Designing a minibinder against an FeS cluster biogenesis domain-containing protein

The chemical problem at this site was how to cover exposed nonpolar side chains without leaving their acidic and polar neighbors stripped of water and unpaired. The target was an FeS cluster biogenesis domain-containing protein, and the binder was a helical design of 67 residues. Every structure and binding outcome here was computed, and none was measured.

Target sequence: MNIRITDEAKAAIHRLEREDKKVIRIRGTMTNSCSIFVDVDLIWDTYNADDVVYEDEHLIVQMDSFTKDYTGDTLKLDYKTTGFSITTPSETLVYGLSIKK

Starting binder: SEEAYRRHRRLMRLLLRILRRFRREGRPSEEGYEEALKIAEDGDADEEVRELARMIVEAFERVIRAQ

The two are predicted to dock like this:
Amino acid sequence: MNIRITDEAKAAIHRLEREDKKVIRIRGTMTNSCSIFVDVDLIWDTYNADDVVYEDEHLIVQMDSFTKDYTGDTLKLDYKTTGFSITTPSETLVYGLSIKK
Amino acid sequence: SEEAYRRHRRLMRLLLRILRRFRREGRPSEEGYEEALKIAEDGDADEEVRELARMIVEAFERVIRAQ
Repeated sequence: MNIRITDEAKAAIHRLEREDKKVIRIRGTMTNSCSIFVDVDLIWDTYNADDVVYEDEHLIVQMDSFTKDYTGDTLKLDYKTTGFSITTPSETLVYGLSIKK
Repeated sequence: SEEAYRRHRRLMRLLLRILRRFRREGRPSEEGYEEALKIAEDGDADEEVRELARMIVEAFERVIRAQ
């Protein structure tokens, strides 16, 4: 899994008032109502060593196997005026995200 | 077993690739529908894989009927 977190995204995360070392999950959820869409969002999370896809001194990003299988092996997490975005080399999966509880 | 685990991951990746294509194109692919149906009826696939395949088949059939 290759994930790039842009300087803009890191700065946006660091502006949020939380612990010095932050844990975020890129979460893929299969909707079960009337469609087969995989909804991708960002949530605050607790550390799970099996799911870590990125780590530095101040940030851990996590994904489970289902979400990695859906997104593919190369992602970019960015921040724009509309919010966070998650991009593959071929498409933008989601944009305008905030980090949910 | 290790062989069953590898089969599970391979089939899961195939099904999720079908879903990504559907999201990207906004319509069911004929190839994706046929493959999902084959997997849904695969007696050697585990239940998690078959259930996802059935969900894909049913969702694609709804879209096809609506057109």

Each step mutated the parent sequence, meaning the best design up to that point. All mutations were in the binder.

Step 1 was p.Arg23Ile, and its predicted affinity far exceeded that of the starting design. The start had no reliable placement on the target, whereas Ile23, in helix 1, now lay against target Phe37. Trading a flexible charge for a branched hydrocarbon probably suited that aromatic neighbor. The mutation was kept.

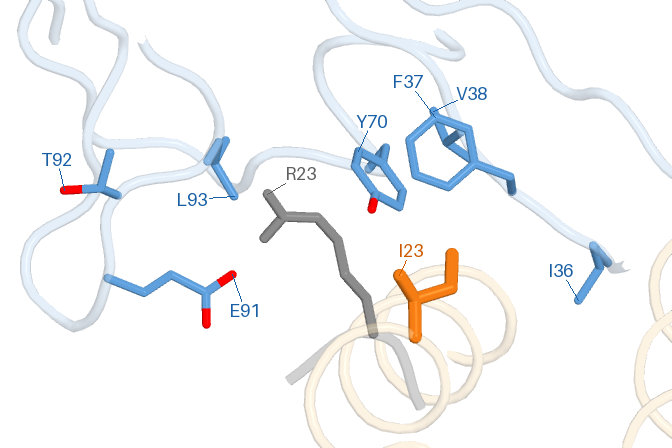
Binder p.Arg23Ile is shown near target Ile36, Phe37, Tyr70 and Glu91, with the old side chain gray, the new one orange and target residues blue. Only one of the repeated predictions is pictured each time, with dashes for its possible hydrogen bonds; the description keeps to bonds found in a majority of the models.

Step 2 combined p.Leu16Gly and p.Leu19Ala, and this variant was predicted to engage the target far less strongly than the parent sequence. In helix 1, Leu16 had covered target Phe66, Asp69 and Tyr70, while Leu19 had met target Ile36. No dependable complex emerged, perhaps because too much nonpolar surface went at once. The pair was dropped.

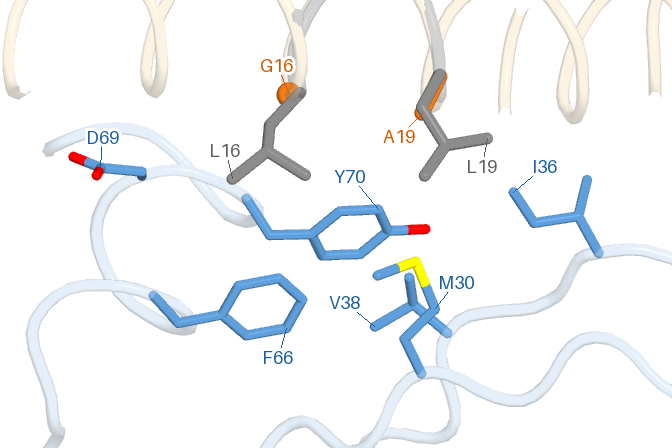
The p.Leu16Gly and p.Leu19Ala variant is overlaid on the earlier pose beside target Ile36, Phe66, Asp69 and Tyr70.

Step 3 brought p.Arg9Glu, p.Leu16Gly and p.Ile23His, which together improved modelled binding. Binder position 9 exchanged a salt bridge with target Asp69 for a hydrogen bond to Ser65, and Gly16 only grazed the leucine's former partners. His23, in place of the Phe37 contact, lay against target Tyr70 and Glu91 and hydrogen-bonded to the latter, as a flat, polar ring can.

The binder also shifted, bringing its Met12, Arg13 and Arg17 onto target Phe66, Ser65 and Asp69, respectively. Its Leu19 left target Ile36, and its Arg20 lost hydrogen bonds to the target backbone at Tyr70 and Thr71. No single mutation could be credited, and all three were carried forward.

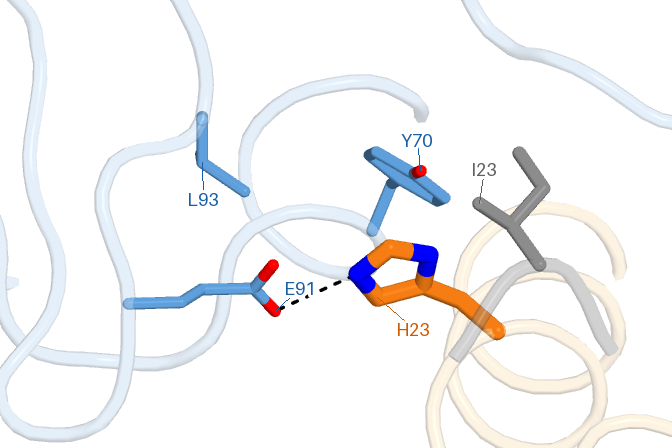
The p.Ile23His site is shown with target Tyr70, Glu91 and Leu93, the old binder overlaid on the new pose.

Step 4 tried p.Tyr5Trp, p.Glu9Pro and p.Phe60Met, whose computed affinity trailed the parent sequence's by a wide margin. Trp5 met target Met30 instead of hydrogen-bonding to Asp50, Pro9 lost the bond to target Ser65, and Met60 in helix 3 gave up target Ile36. The pose moved, breaking the bond from binder His23 to target Glu91. Proline lacks a backbone NH and may also have disturbed helix 1. None was retained.

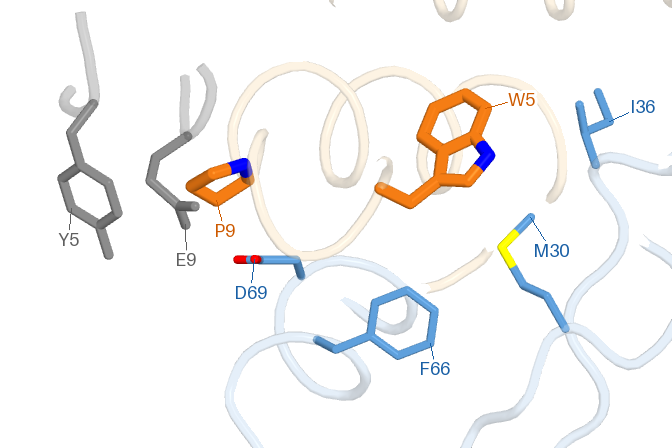
Binder p.Tyr5Trp and p.Glu9Pro appear with target Met30, Ile36, Phe66 and Asp69, the old binder overlaid on the new pose.

Step 5 paired p.Met12Phe with p.Leu52Met, and the variant was predicted to engage the target far more strongly than the parent sequence. Phe12 kept target Phe66 and added Asp64, while Met52 in helix 3 touched target Met30 and Phe66, as leucine had. Binder Leu15 gained target Phe66, and binder Leu19 and Ile56 reached target Ile36 as binder Phe60 left it. An aromatic ring and a pliable methionine plausibly let both helices settle closer, though their contributions were not separated. Both were kept.

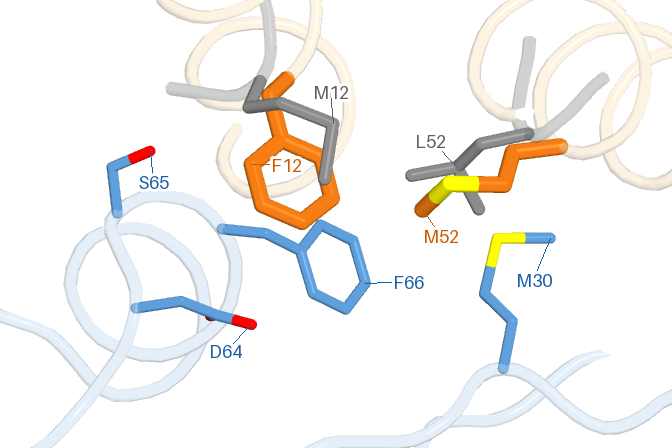
Binder p.Met12Phe and p.Leu52Met are shown with target Met30, Asp64, Ser65 and Phe66.

Step 6, p.Arg13Glu, made predicted binding much worse. Arg13 had rested on target Ser65 and Asp69, and the variant could not be placed reliably. Repulsion from Asp69 was one possibility, and loss of arginine's long contact surface another. Arginine stayed.

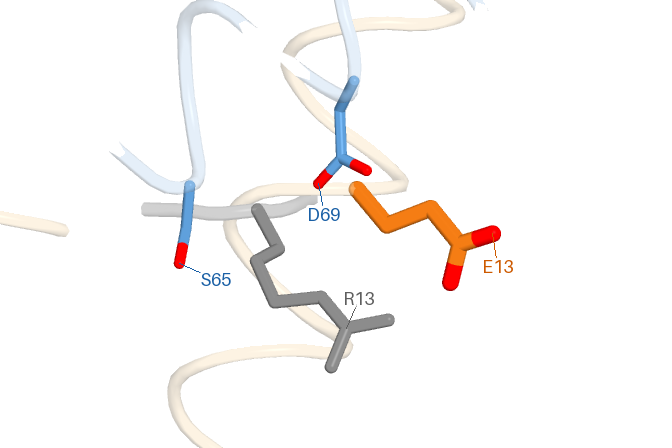
Binder p.Arg13Glu is shown beside target Ser65 and Asp69.

Step 7 introduced p.Phe12Gln and p.Leu15Tyr, and the expected affinity fell far below that of the parent sequence. Both original residues had touched target Phe66, and no convincing arrangement remained. Added polarity around that ring, or tyrosine's bulk, may have been responsible. Both were discarded.

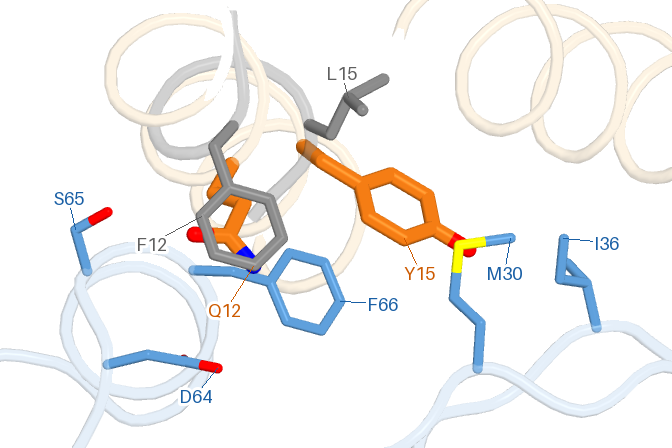
The p.Phe12Gln and p.Leu15Tyr variant is overlaid on the earlier pose near target Met30, Asp64 and Phe66.

Step 8 made the p.Met55Gln variant, modelled as engaging the target much less strongly than the parent sequence. Met55 in helix 3 had lain across target Met30 and Asn32, and with glutamine the docking became uncertain. The two side chains are similar in length, which suggested that nonpolar character mattered. Methionine was retained.

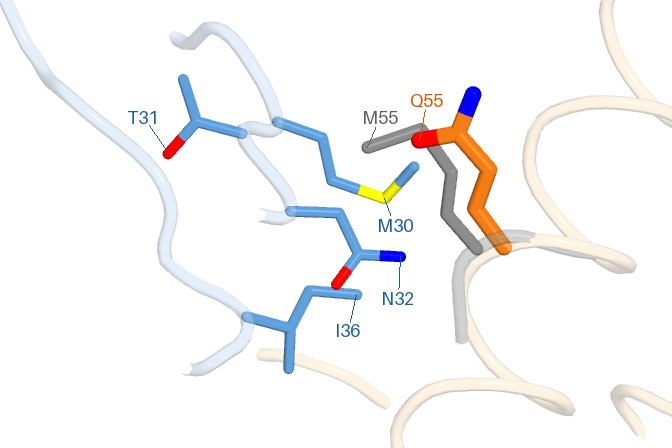
Binder p.Met55Gln is shown with target Met30, Thr31, Asn32 and Ile36.

Step 9 joined p.Met52Ile to p.Met55Trp, making computed binding much worse. Both still reached target Met30, but position 52 lost Phe66 and position 55 lost Asn32, while binder Ile56 came away from target Met30 and Ile36. Branching and bulk may have fitted less well than flexible methionines. Neither was kept.

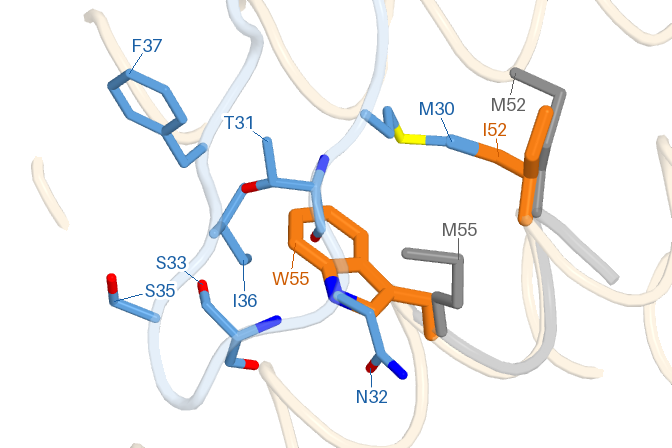
Binder p.Met52Ile and p.Met55Trp appear near target Met30, Asn32 and Ile36.

Step 10 was p.Arg13Tyr, whose predicted affinity lagged far behind that of the parent sequence. No trustworthy pose replaced the one in which Arg13 met target Ser65 and Asp69. Since neutral tyrosine fared as poorly as glutamate had, arginine's own reach or positive charge probably mattered, and it stayed.

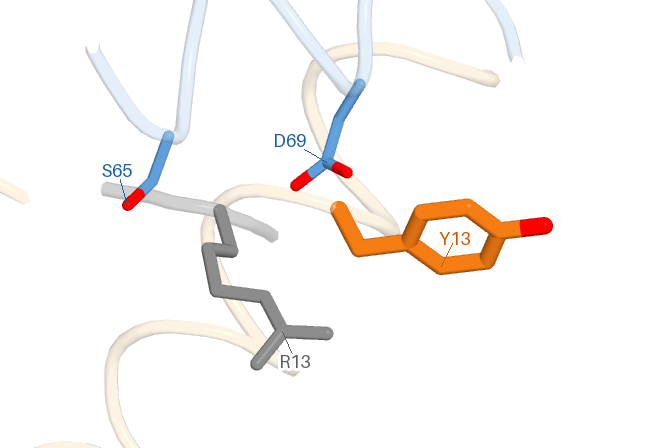
Binder p.Arg13Tyr is shown beside target Ser65 and Asp69.

Step 11 combined p.Gly16Asp, p.Arg17Tyr and p.Ile56Thr, a variant expected to engage the target far less strongly than the parent sequence. Its placement was unresolved. Possible causes were the new acid near target Asp69, removal of Arg17's salt bridge to that residue, and a smaller, polar side chain where Ile56 had met target Met30 and Ile36. The set was rejected.

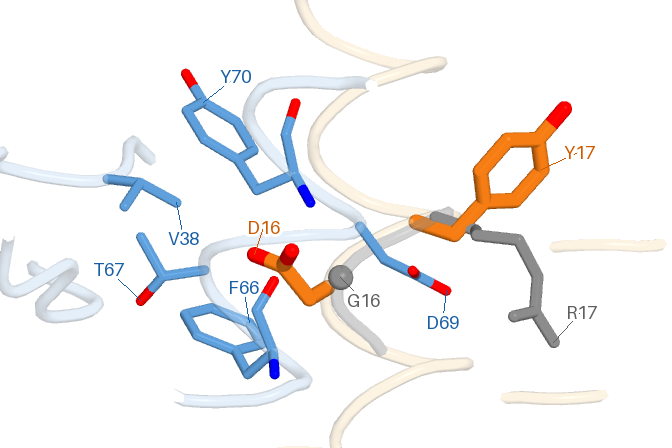
Binder p.Gly16Asp and p.Arg17Tyr are overlaid on the earlier pose by target Phe66, Asp69 and Tyr70.

Step 12 applied p.Leu19Ala and p.Met52Leu, which greatly worsened modelled binding. Leu19 had spanned target Met30, Ile36, Val38, Phe66 and Tyr70, whereas alanine reached only the aromatic residues. Leu52 kept methionine's partners, so the contacts pointed toward position 19, although the reversion could also have contributed. Both were dropped.

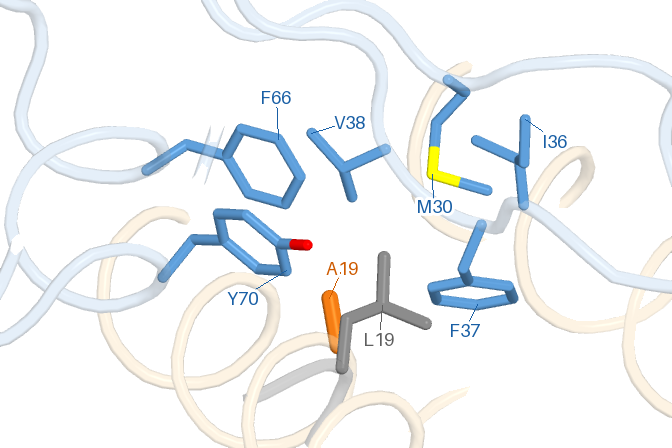
Binder p.Leu19Ala is shown among target Met30, Ile36, Val38, Phe66 and Tyr70.

Step 13 tested p.Gly16Val, and its computed affinity fell far short of the parent sequence's. Gly16 had just brushed target Phe66, Asp69 and Tyr70, and valine gave no credible complex. Leucine had fitted here earlier, but the pose adopted since then seemed to leave little room. Glycine stayed.

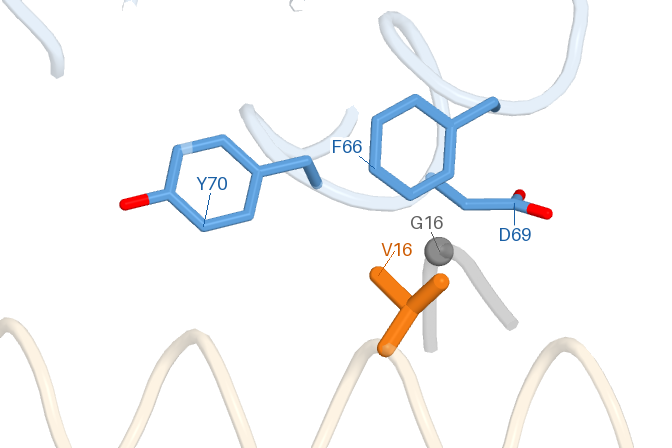
Binder p.Gly16Val is shown facing target Phe66, Asp69 and Tyr70.

Step 14 grouped p.Glu9Pro, p.Phe12Tyr and p.Arg13His, and the variant was predicted to hold the target much less strongly than the parent sequence. Pro9 lost the hydrogen bond to target Ser65, and Tyr12 kept Phe66 but not Asp64. His13 hydrogen-bonded to target Asp69, yet binder Arg17 lost its salt bridge there and Ile56 left target Ile36. The gains apparently did not cover the losses, and none of the mutations was kept.

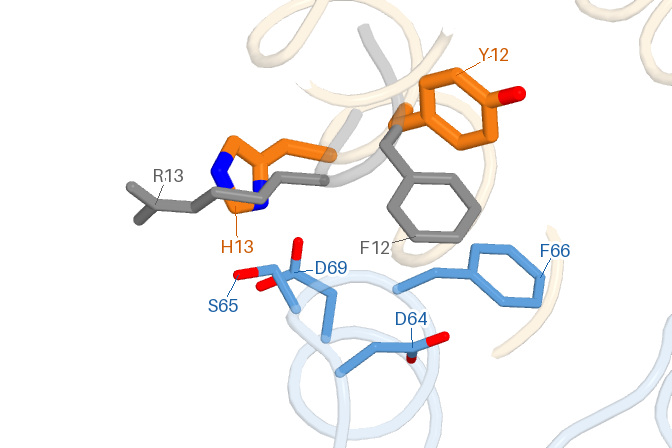
Binder p.Phe12Tyr and p.Arg13His appear with target Asp64, Ser65, Phe66 and Asp69.

Step 15, p.Ile56Leu, made expected binding much worse. Leucine still touched target Met30 and Ile36, so the local contacts did not explain this. Elsewhere, binder Leu19 lost target Val38 and Phe66, and His23 traded its hydrogen bond to target Glu91 for bonds to Tyr70 and the Ile36 backbone. Moving the branch point may have disturbed neighboring packing. Isoleucine was retained.

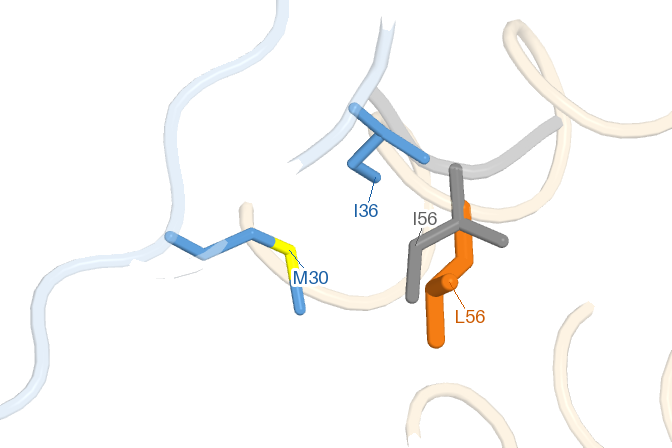
Binder p.Ile56Leu is shown against target Met30 and Ile36.

Step 16 brought p.Leu15Tyr, p.Met55Gln and p.Arg62Tyr, with a modelled affinity far below that of the parent sequence. Leu15 had touched target Phe66, Met55 had covered Met30 and Asn32, and Arg62 in helix 3 had hydrogen-bonded to Asn32. The variant found no clear pose and was discarded. Because p.Met55Gln had done the same alone, this said little about the other two.

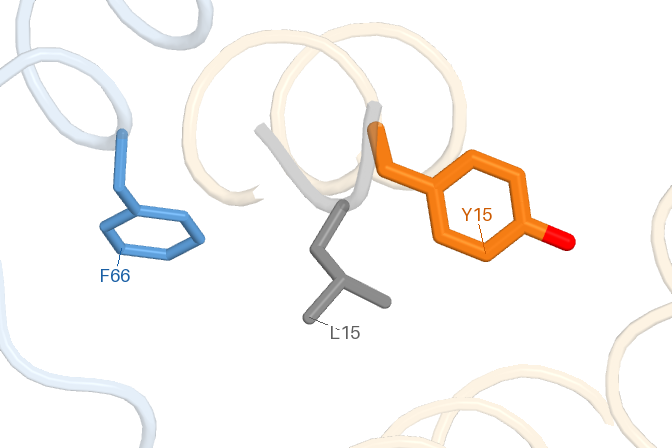
Binder p.Leu15Tyr is overlaid on the earlier pose next to target Phe66.

Step 17 made the p.Gly16Tyr variant, predicted to engage the target far less strongly than the parent sequence. No reliable complex formed in the model, consistent with a large ring crowding target Phe66, Asp69 and Tyr70 where glycine had only skimmed them. It was rejected.

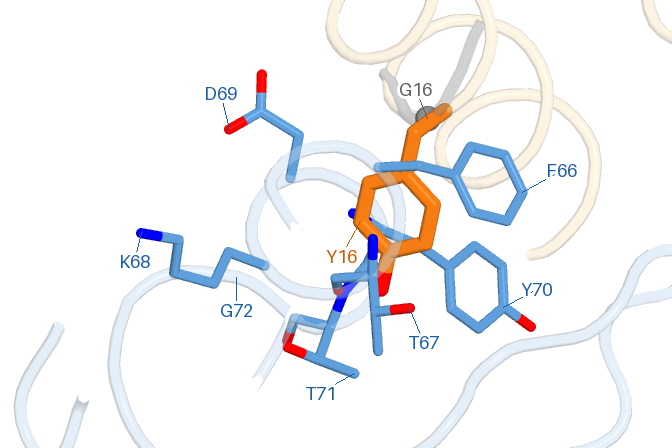
Binder p.Gly16Tyr is overlaid on the earlier pose beside target Phe66, Asp69 and Tyr70.

The best design overall came from step 5 and was predicted to bind far better than the start, with a confidently modelled interface. It carried p.Arg9Glu, p.Met12Phe, p.Leu16Gly, p.Arg23His and p.Leu52Met.

Final binder: SEEAYRRHERLFRLLGRILRRFHREGRPSEEGYEEALKIAEDGDADEEVREMARMIVEAFERVIRAQ

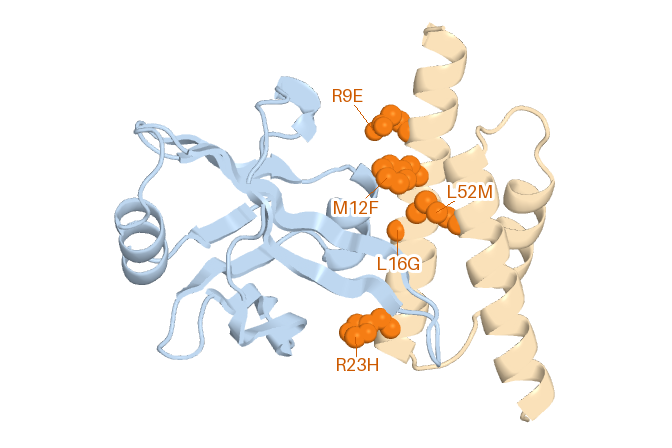
The whole final complex is shown with the target pale blue, the binder pale orange and side chains that differ from the start as orange spheres.

The predictions favored nonpolar cover over target Met30, Ile36, Phe66 and Tyr70, supplied by aromatic Phe12 and aliphatic Leu15 and Leu19 on binder helix 1, and by flexible Met52 and Met55 and beta-branched Ile56 on helix 3. Around that core they favored binder Arg13 and Arg17 near target Asp69, His23 at target Glu91, and hydrogen bonds from Glu9 to target Ser65 and Arg62 to target Asn32. Support was most direct at binder positions 13, 16, 55 and 56, each mutated alone in this design.

In this pose, the predictions argued against replacing Gly16 with something bulky, exchanging Arg13 for an acid or an aromatic, making position 55 polar, or even swapping Ile56 for leucine. On the weaker evidence of combined mutations, they also disfavored shortening Leu19, adding polar groups at positions 12 and 15, and putting proline at position 9.